Student: The target is a PPOX class F420-dependent oxidoreductase from Chloroflexota.

Target sequence: MSNQPAFQNLNGHQYMALTTYRRSGAGVPTAVWFAQEGDRLFIVTADGSGKVKRIRNNAGVHVAPSDARGRVLGAEAAGAARVLPPAEATHADACLTRKYGFQKRVFDLMGRLSRSKRVVLEVAPASSQ

Starting nanobody: QVQLVESGGGSVQAGGSLRLSCAASGTIRSLAAVGWFRQAPGKEREGVAALLISKGITYYADSVKGRFTVSLDNAKNTVYLQMNSLKPEDTALYYCAAMRWSEFEEVDEFGFHYWGQGTQVTVSA

Backbone model:
């Protein structure tokens, strides 16, 4: 039986709303770029961001396609997020560069010029059933 | 919240010049970057040029290097795209777009989130 890749709700979209959760259980959606490879999503973001802090406390996330401002455009899917170690981040970053091209190159140049550290997140399908 | 309005588009013969303007409703200095993008009929939108606001650093697509220049006029709160030596393949709807500083906010810390409606540039042979 053929298994379709996870996160098909995101196919063809430029942005997703990534919902991460506070200790209280309250969801906090943020609009992010993402690259899709197999069953995995890759996101680059600031190390000090609230979404990274929340993921380090609670790996459970939800993802839905969105516009650039985070307005949801389709169905939600559950996932589990982690911060990638540097050894795994290079490949994930290349996937983002392939998808976003010029915009990602501008983003990377800004990162080299700023003092903020960046991390790469991986979202896998929620373990499941 | 930032609104962007492009102007300065028009028709010109190959070899000619145009200057596009991108006026912002908020303070441009609060933005991380302003970029110019273009979309020709039947093609995907592509990046053309970007200005990183705080450092004044510019970045250009290979296809326009040496012909296009992006600049900022702080007093007029406006970013310009000077387009010289125009070619028919430069014909497109040109958009300006903006990226905010938000490294520690709950919104996306990267990506162009604010887009103008576009201004048409047509270059005839």
């Amino acid at each position: 039986m053929s298994n379709q890749p996870a996160f098909q709700n995101l196919n063809g979209h430029q942005y997703m709303a990534l919902t991460t959760y506070r200790r209280s259980g309250a969801g906090v959606p943020t609009a992010v770029w993402f690259a899709q490879e197999g069953d995995r999503l890759f996101i680059v973001t600031a190390d000090g961001s609230g979404k990274v802090k929340r993921i380090r406390n609670n790996a459970g996330v939800h993802v839905a396609p969105s516009d650039a401002r985070g307005r949801v455009l389709g169905a939600e899917a559950a996932g589990a997020a982690r911060v990638l170690p540097p050894a795994e981040a290079t490949h994930a970053d290349a996937c983002l560069t392939r998808k976003y091209g010029f915009q990602k190159r501008v983003f990377d140049l800004m990162g080299r010029l700023s003092r903020s550290k960046r991390v790469v997140l991986e979202v896998a399908p929620a373990s499941s059933q | 919240q930032v609104q962007l309005v492009e102007s300065g588009g028009g028709s010109v013969q190959a070899g000619g010049s145009l200057r596009l303007s991108c006026a912002a409703s908020g303070t441009i200095r609060s933005l991380a970057a302003v970029g110019w993008f273009r979309q020709a009929p039947g093609k995907e939108r592509e990046g053309v040029a970007a200005l990183l606001i705080s450092k004044g650093i510019t970045y250009y697509a290979d296809s326009v290097k040496g012909r296009f220049t992006v600049s900022l006029d702080n007093a007029k709160n406006t970013v310009y795209l000077q387009m010289n030596s125009l070619k028919p393949e430069d014909t497109a709807l040109y958009y300006c777009a903006a990226m905010r500083w938000s490294e520690f906010e709950e919104v996306d810390e990267f990506g162009f989130h604010y887009w103008g409606q576009g201004t048409q540039v047509t270059v005839s042979a």

Tutor: Every structure and binding effect here is a prediction rather than a measurement.

Student: Numbering each chain sequentially, what does the nanobody edit pair Leu52→Phe/Tyr59→Gly do?

Tutor: It ranks far worse than the start, which remains the incumbent. These CDR2 positions originally cover a helical stretch of the target, Leu52 meeting its Leu109 and Met110, and Tyr59 its Phe102 and Arg105. The variant cannot be placed reliably, so its contacts are unknown.

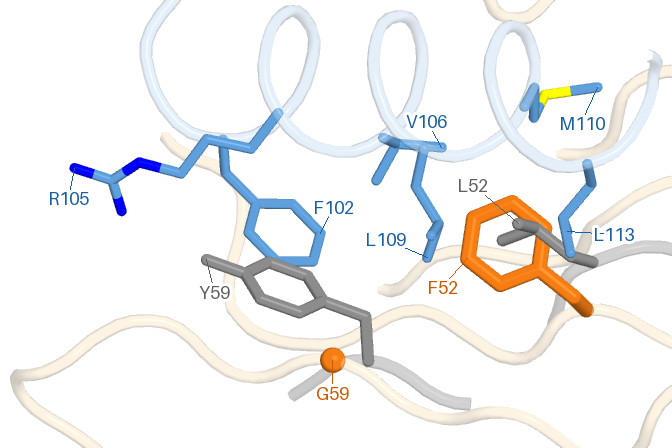
Leu52→Phe/Tyr59→Gly near target Phe102, Arg105, Leu109 and Met110, with old side chains gray, new ones orange and target residues blue. These views use one predicted model apiece and draw its polar contacts as dashes; the text follows the consensus of the predictions, so the two can differ.

Student: What about Phe104→Leu/Phe112→Val in CDR3?

Tutor: That is predicted to be severely damaging. Phe112 rests against target Gln103 and Val106, while Phe104 has no consistent partner. With both rings gone, no dependable binding mode emerges.

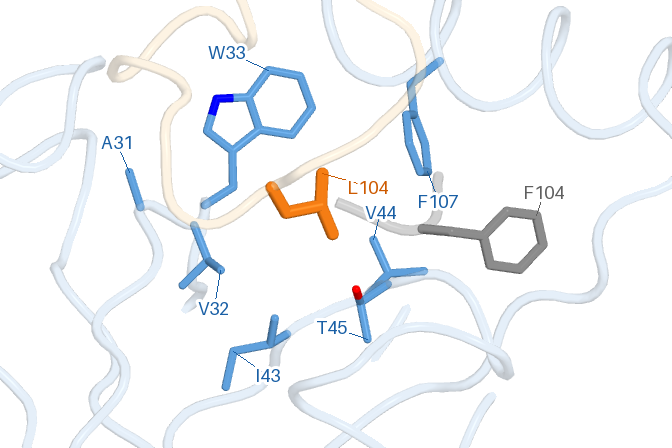
Phe104→Leu, superimposed on the earlier design's pose, near target Trp33, Val44 and Phe107.

Student: And Glu109→Tyr, also in CDR3?

Tutor: This variant ranks higher and becomes the incumbent. The glutamate makes no lasting contact, whereas tyrosine nestles among target Tyr15, Ala31, Trp33 and Ala68 and hydrogen-bonds to the Ala68 backbone. A ring with a polar tip seems well suited to this largely nonpolar patch.

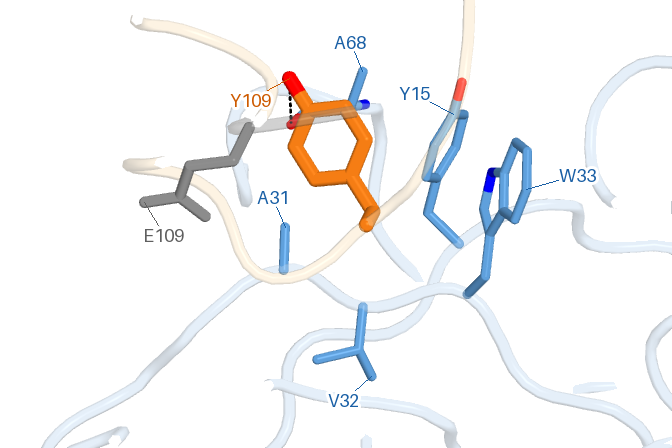
Glu109→Tyr among target Tyr15, Ala31, Trp33 and Ala68, with the old binder overlaid on the new pose.

Student: How does Phe104→Tyr/Gly111→Gln fare?

Tutor: It is computed to be favorable, and both edits carry forward. In the incumbent's pose, Phe104 already lies against target Phe107 and Met110. Tyrosine keeps that packing and adds hydrogen bonds to the backbones of target Phe107 and Gly111, while its own backbone bonds to target Arg118. Binder position 111 only grazes the target either way. The hydroxyl is a plausible cause, but neither edit is isolated.

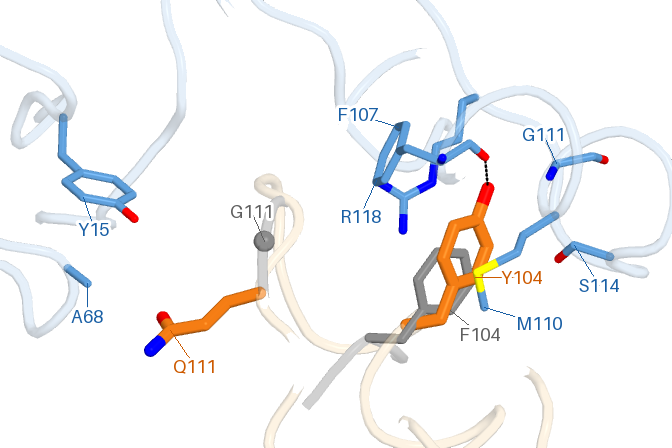
Phe104→Tyr/Gly111→Gln with target Tyr15, Ala68, Phe107, Met110, Gly111 and Arg118.

Student: What happens with Ala33→Val in CDR1?

Tutor: It is predicted to be tolerated, ranking about level, so the incumbent stays. Valine presses against target Met110, which alanine merely brushes, but the closer fit brings no clear gain.

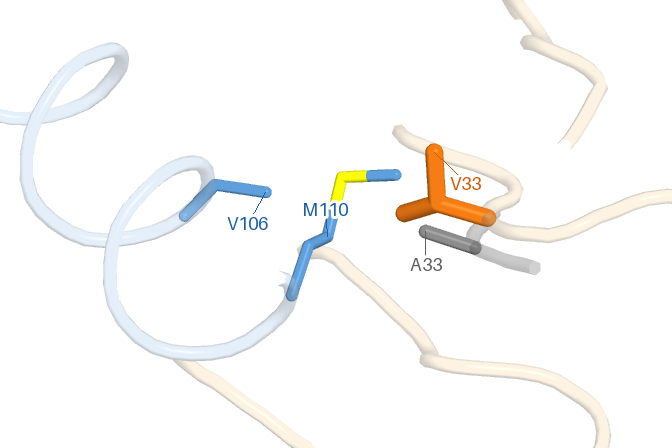
Ala33→Val beside target Val106 and Met110.

Student: And Leu52→Pro/Trp101→Glu?

Tutor: The variant ranks far lower. Proline retains target Met110 but loses Leu109 and Leu113. In CDR3, Trp101 covers target Met110, Leu113 and Ser114, while glutamate finds no stable partner. Binder Tyr104 also loses its bonds to the target backbone. Uncovering this greasy surface probably contributes.

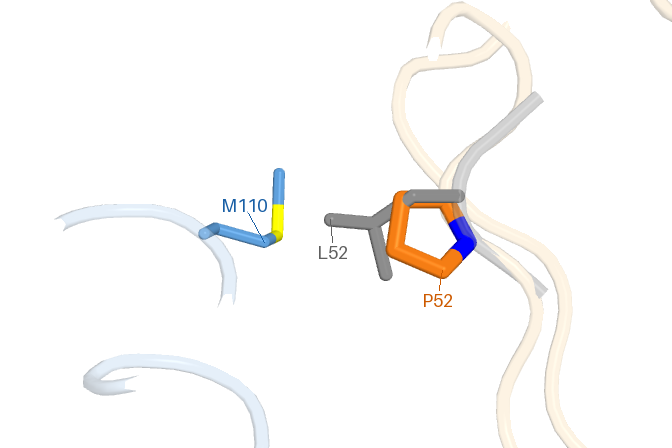
Leu52→Pro beside target Met110, with the old binder overlaid on the new pose.

Student: What does Tyr59→Phe/Asp108→Leu do?

Tutor: It is computed to be strongly unfavorable. Asp108 in CDR3 forms salt bridges with target Lys51 and Arg118 and a hydrogen bond with Thr45. Leucine cannot supply these and meets target Ala31 instead, in a shifted pose. Phe59 still contacts target Phe102 and Arg105, so the lost aspartate is the likelier cause, though it is not changed alone.

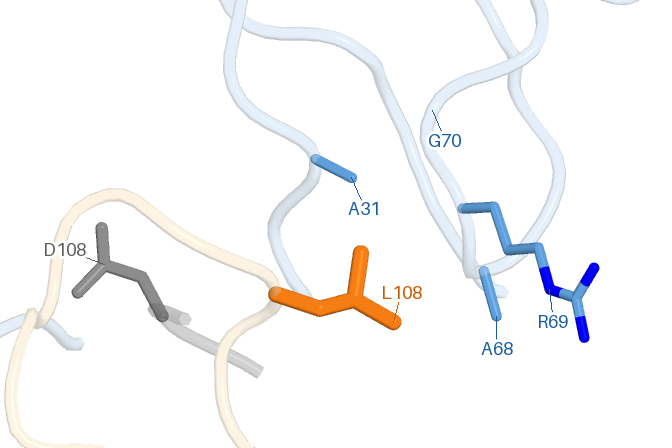
Asp108→Leu near target Ala31, Ala68 and Arg69, with the old binder overlaid on the new pose.

Student: How about Ala50→Asp/Tyr104→Phe?

Tutor: It ranks worse. Phe104 preserves ring packing but gives up the hydrogen bonds to the target helix. Asp50 in CDR2 touches target Val106 as alanine does, but puts a charge against a nonpolar side chain. Either change could be costly.

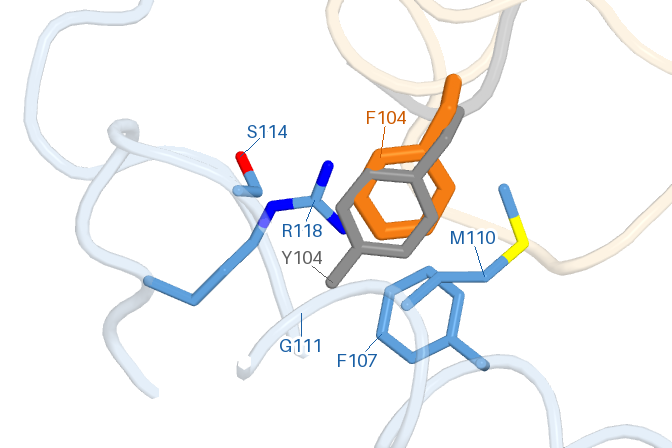
Tyr104→Phe with target Phe107, Met110, Gly111 and Arg118.

Student: And Ser54→Thr/Trp101→Pro?

Tutor: That pair is predicted to be damaging. Position 54 in CDR2 loses only a glancing touch on target Leu113. Proline loses all the tryptophan's packing, and binder Tyr104 parts from target Phe107, which suggests a disturbed CDR3 loop.

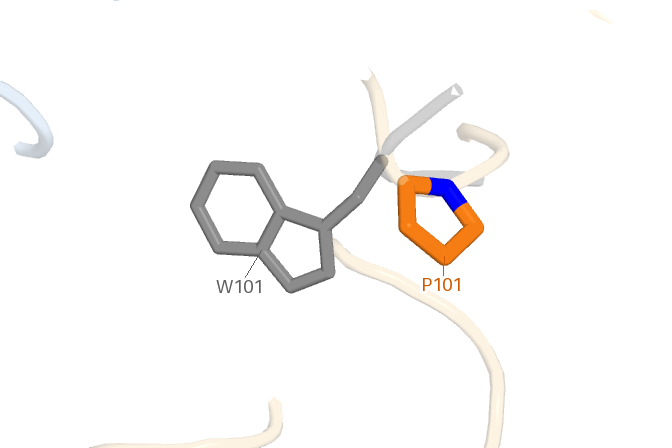
Trp101→Pro, with the old binder overlaid on the new pose and no target residue near enough to draw.

Student: What comes of Trp101→Glu/Tyr104→Trp?

Tutor: It ranks lower. Both old residues lie against the target helix around Met110, and neither replacement holds a steady contact. The larger ring at 104 lacks tyrosine's hydroxyl and may fit poorly, but its effect cannot be separated from the glutamate's.

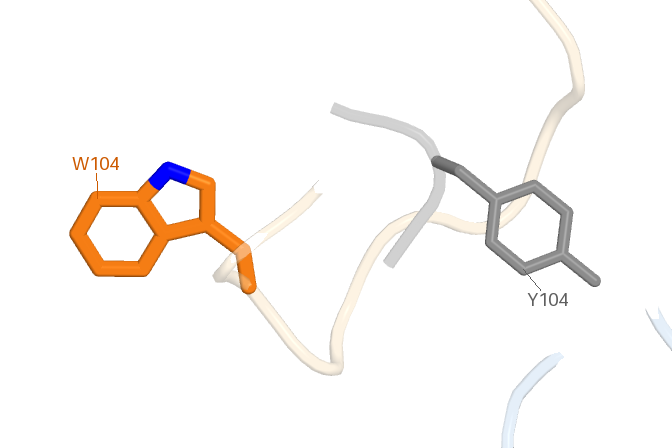
Tyr104→Trp, with the old binder overlaid on the new pose and no target residue within drawing range.

Student: What about Lys55→Tyr/Phe110→Leu/Gln111→Tyr?

Tutor: Together they are predicted to be advantageous, and all three enter the incumbent. Tyr55 in CDR2 meets target Leu113, as lysine does. In CDR3, Leu110 keeps target Trp33, Gln103 and Val106 but releases Phe107 and Met110, while Tyr111 settles against target Ala68, which glutamine only skims. This variant alone cannot apportion the gain.

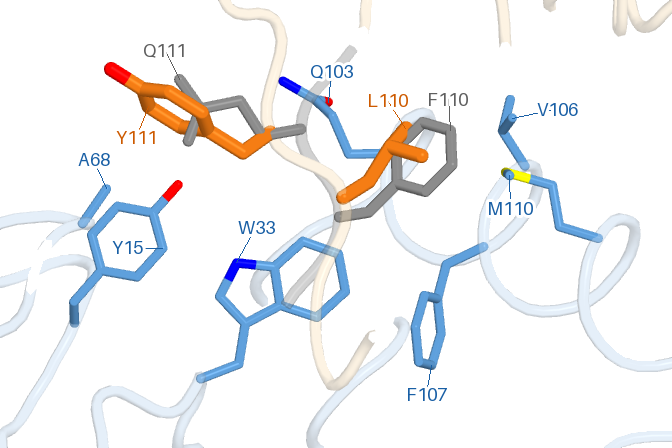
Phe110→Leu/Gln111→Tyr with target Trp33, Ala68, Gln103, Val106 and Phe107.

Student: And Tyr111→Gln by itself?

Tutor: The reversal is computed to be unfavorable. Packing against target Ala68 dwindles to light touches on its Tyr15, Ala68 and Gln103. This isolates a contribution from Tyr111, probably through its ring covering the target loop.

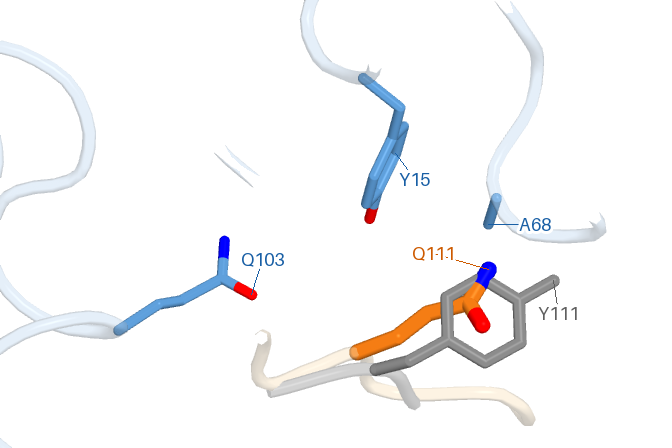
Tyr111→Gln near target Tyr15, Ala68 and Gln103.

Student: What does Tyr111→Arg give?

Tutor: It ranks worse too. Arginine still lies against target Ala68, so the contacts do not readily explain the drop. Perhaps a neutral ring suits this spot better than a flexible, charged chain.

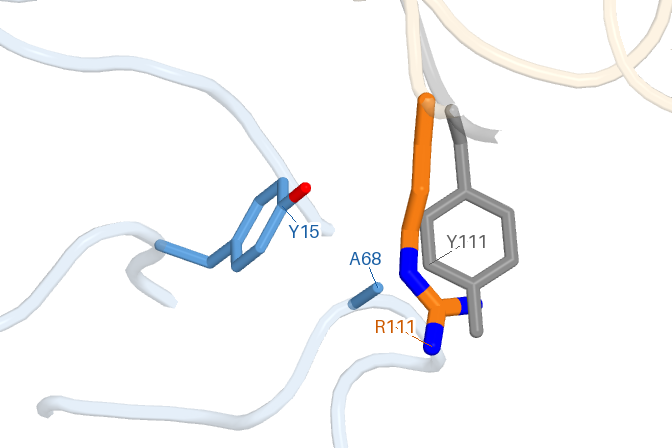
Tyr111→Arg beside target Tyr15 and Ala68.

Student: How does Tyr59→Leu/Met99→Arg/Leu110→Lys do?

Tutor: It is predicted to be highly damaging. Leu59 loses target Arg105, Arg99 in CDR3 abandons methionine's contact with target Met110, and Lys110 scarcely reaches target Trp33 and Gln103. Placing charges at two hydrophobic contacts is a likely liability.

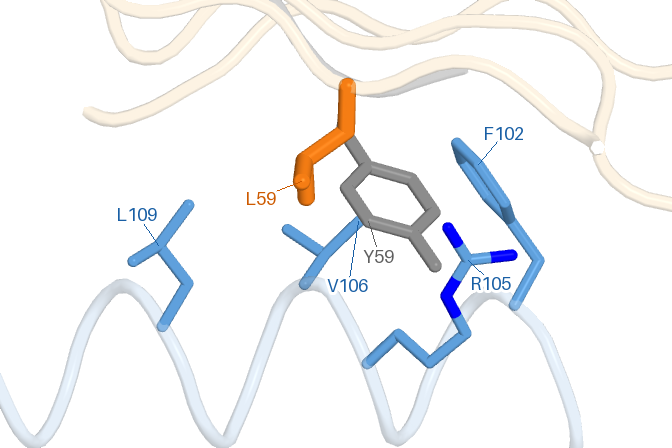
Tyr59→Leu with target Phe102, Arg105, Val106 and Leu109.

Student: And Tyr59→Ser alone?

Tutor: That ranks lower. Tyrosine spans target Phe102, Arg105, Val106 and Leu109, a surface that serine hardly reaches. Binder Asp62 gains a salt bridge to target Arg105, but that apparently cannot replace the ring's broad coverage.

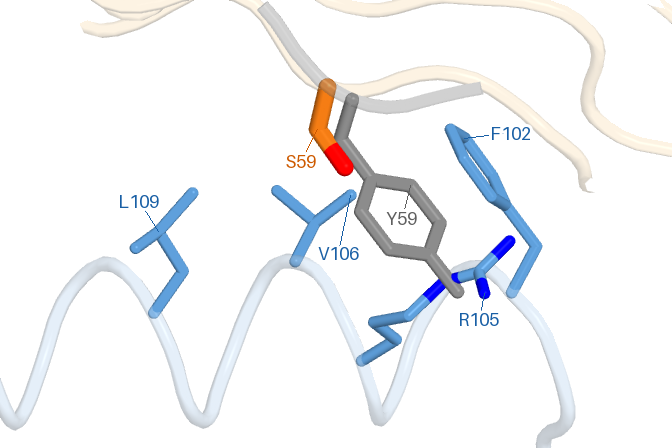
Tyr59→Ser with target Phe102, Arg105, Val106 and Leu109.

Student: What about Ala50→Asp/Tyr55→Arg?

Tutor: This is computed to be unfavorable. Asp50 keeps alanine's contacts with target Phe102 and Val106, presumably paying to shed water there, while Arg55 loosens the contact with target Leu113. Both variants containing Asp50 rank worse, though each has another edit.

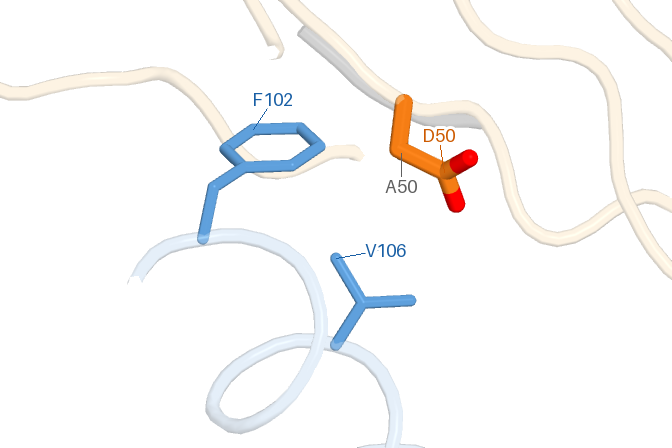
Ala50→Asp beside target Phe102 and Val106.

Student: How does Ala33→Val/Ile57→Val fare?

Tutor: It ranks better and takes over as the incumbent. Val57 in CDR2 keeps target Leu113 and adds Leu109, while position 33 goes from no steady contact to brushing target Val106 and Met110. Binder Tyr104 regains packing on target Phe107 and Met110, although binder Met99 loses the latter. Ala33→Val is neutral in an earlier background, which hints at Val57 or the combination, perhaps through subtle repacking.

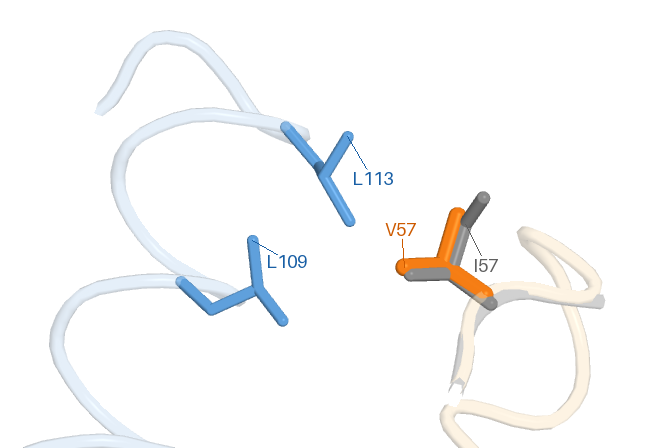
Ile57→Val beside target Leu109 and Leu113.

Student: And Tyr109→Ser?

Tutor: The edit is predicted to be damaging. Serine retains only target Trp33, giving up Tyr15, Ala31, Val32 and Ala68, along with the backbone hydrogen bond. A hydroxyl seems insufficient without the ring's area and reach.

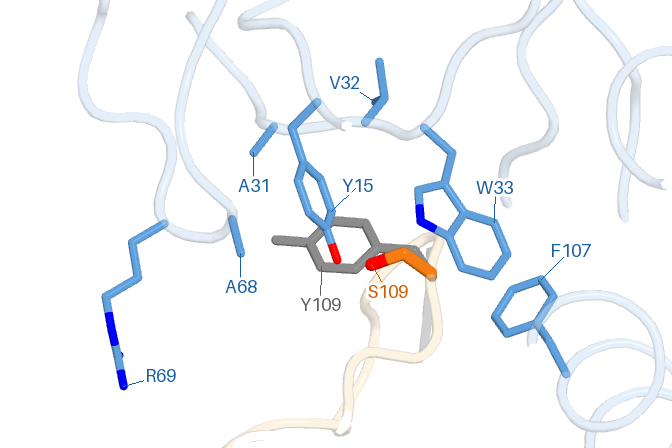
Tyr109→Ser among target Tyr15, Ala31, Val32, Trp33 and Ala68.

Student: Which design ranks highest overall?

Tutor: The one carrying Ala33→Val/Lys55→Tyr/Ile57→Val/Phe104→Tyr/Glu109→Tyr/Phe110→Leu/Gly111→Tyr. It ranks far better than the start, and its interface is confidently predicted.

Final sequence: QVQLVESGGGSVQAGGSLRLSCAASGTIRSLAVVGWFRQAPGKEREGVAALLISYGVTYYADSVKGRFTVSLDNAKNTVYLQMNSLKPEDTALYYCAAMRWSEYEEVDYLYFHYWGQGTQVTVSA

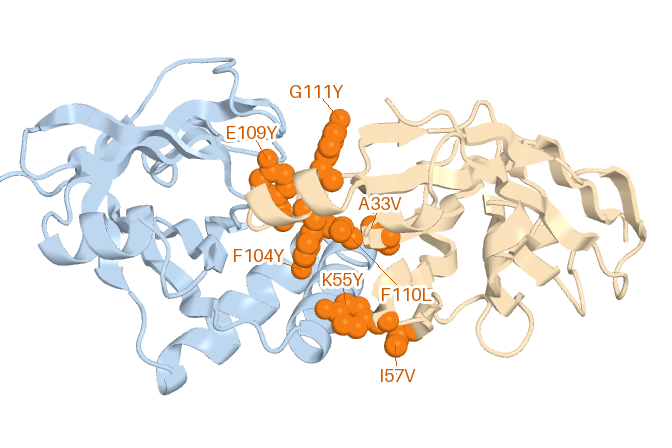
The whole final complex, with the target pale blue, the binder pale orange and side chains that differ from the start as orange spheres.

Student: What does this target want from a binder?

Tutor: The predictions favor uncharged, largely hydrophobic cover for the target's helical face from Phe102 to Leu113. Binder framework residue Phe37 supplies it together with CDR2's Ala50, Leu52, Tyr55, Val57 and the broad ring of Tyr59.

In CDR3, they favor Tyr109 and Tyr111 around target Tyr15 and Ala68, both supported by single edits. Combined edits point to a nonpolar residue at 110 against target Trp33 and Val106, Tyr104 beside target Phe107 and Arg118, and an acidic Asp108 facing target Lys51 and Thr45.

They disfavor shrinking binder Tyr59 or Tyr109 to serine and exchanging Tyr111 for glutamine or arginine. Less certainly, since these edits come with others, they argue against charges at binder positions 50, 99 and 110, and against replacing Leu52, Trp101 or Asp108.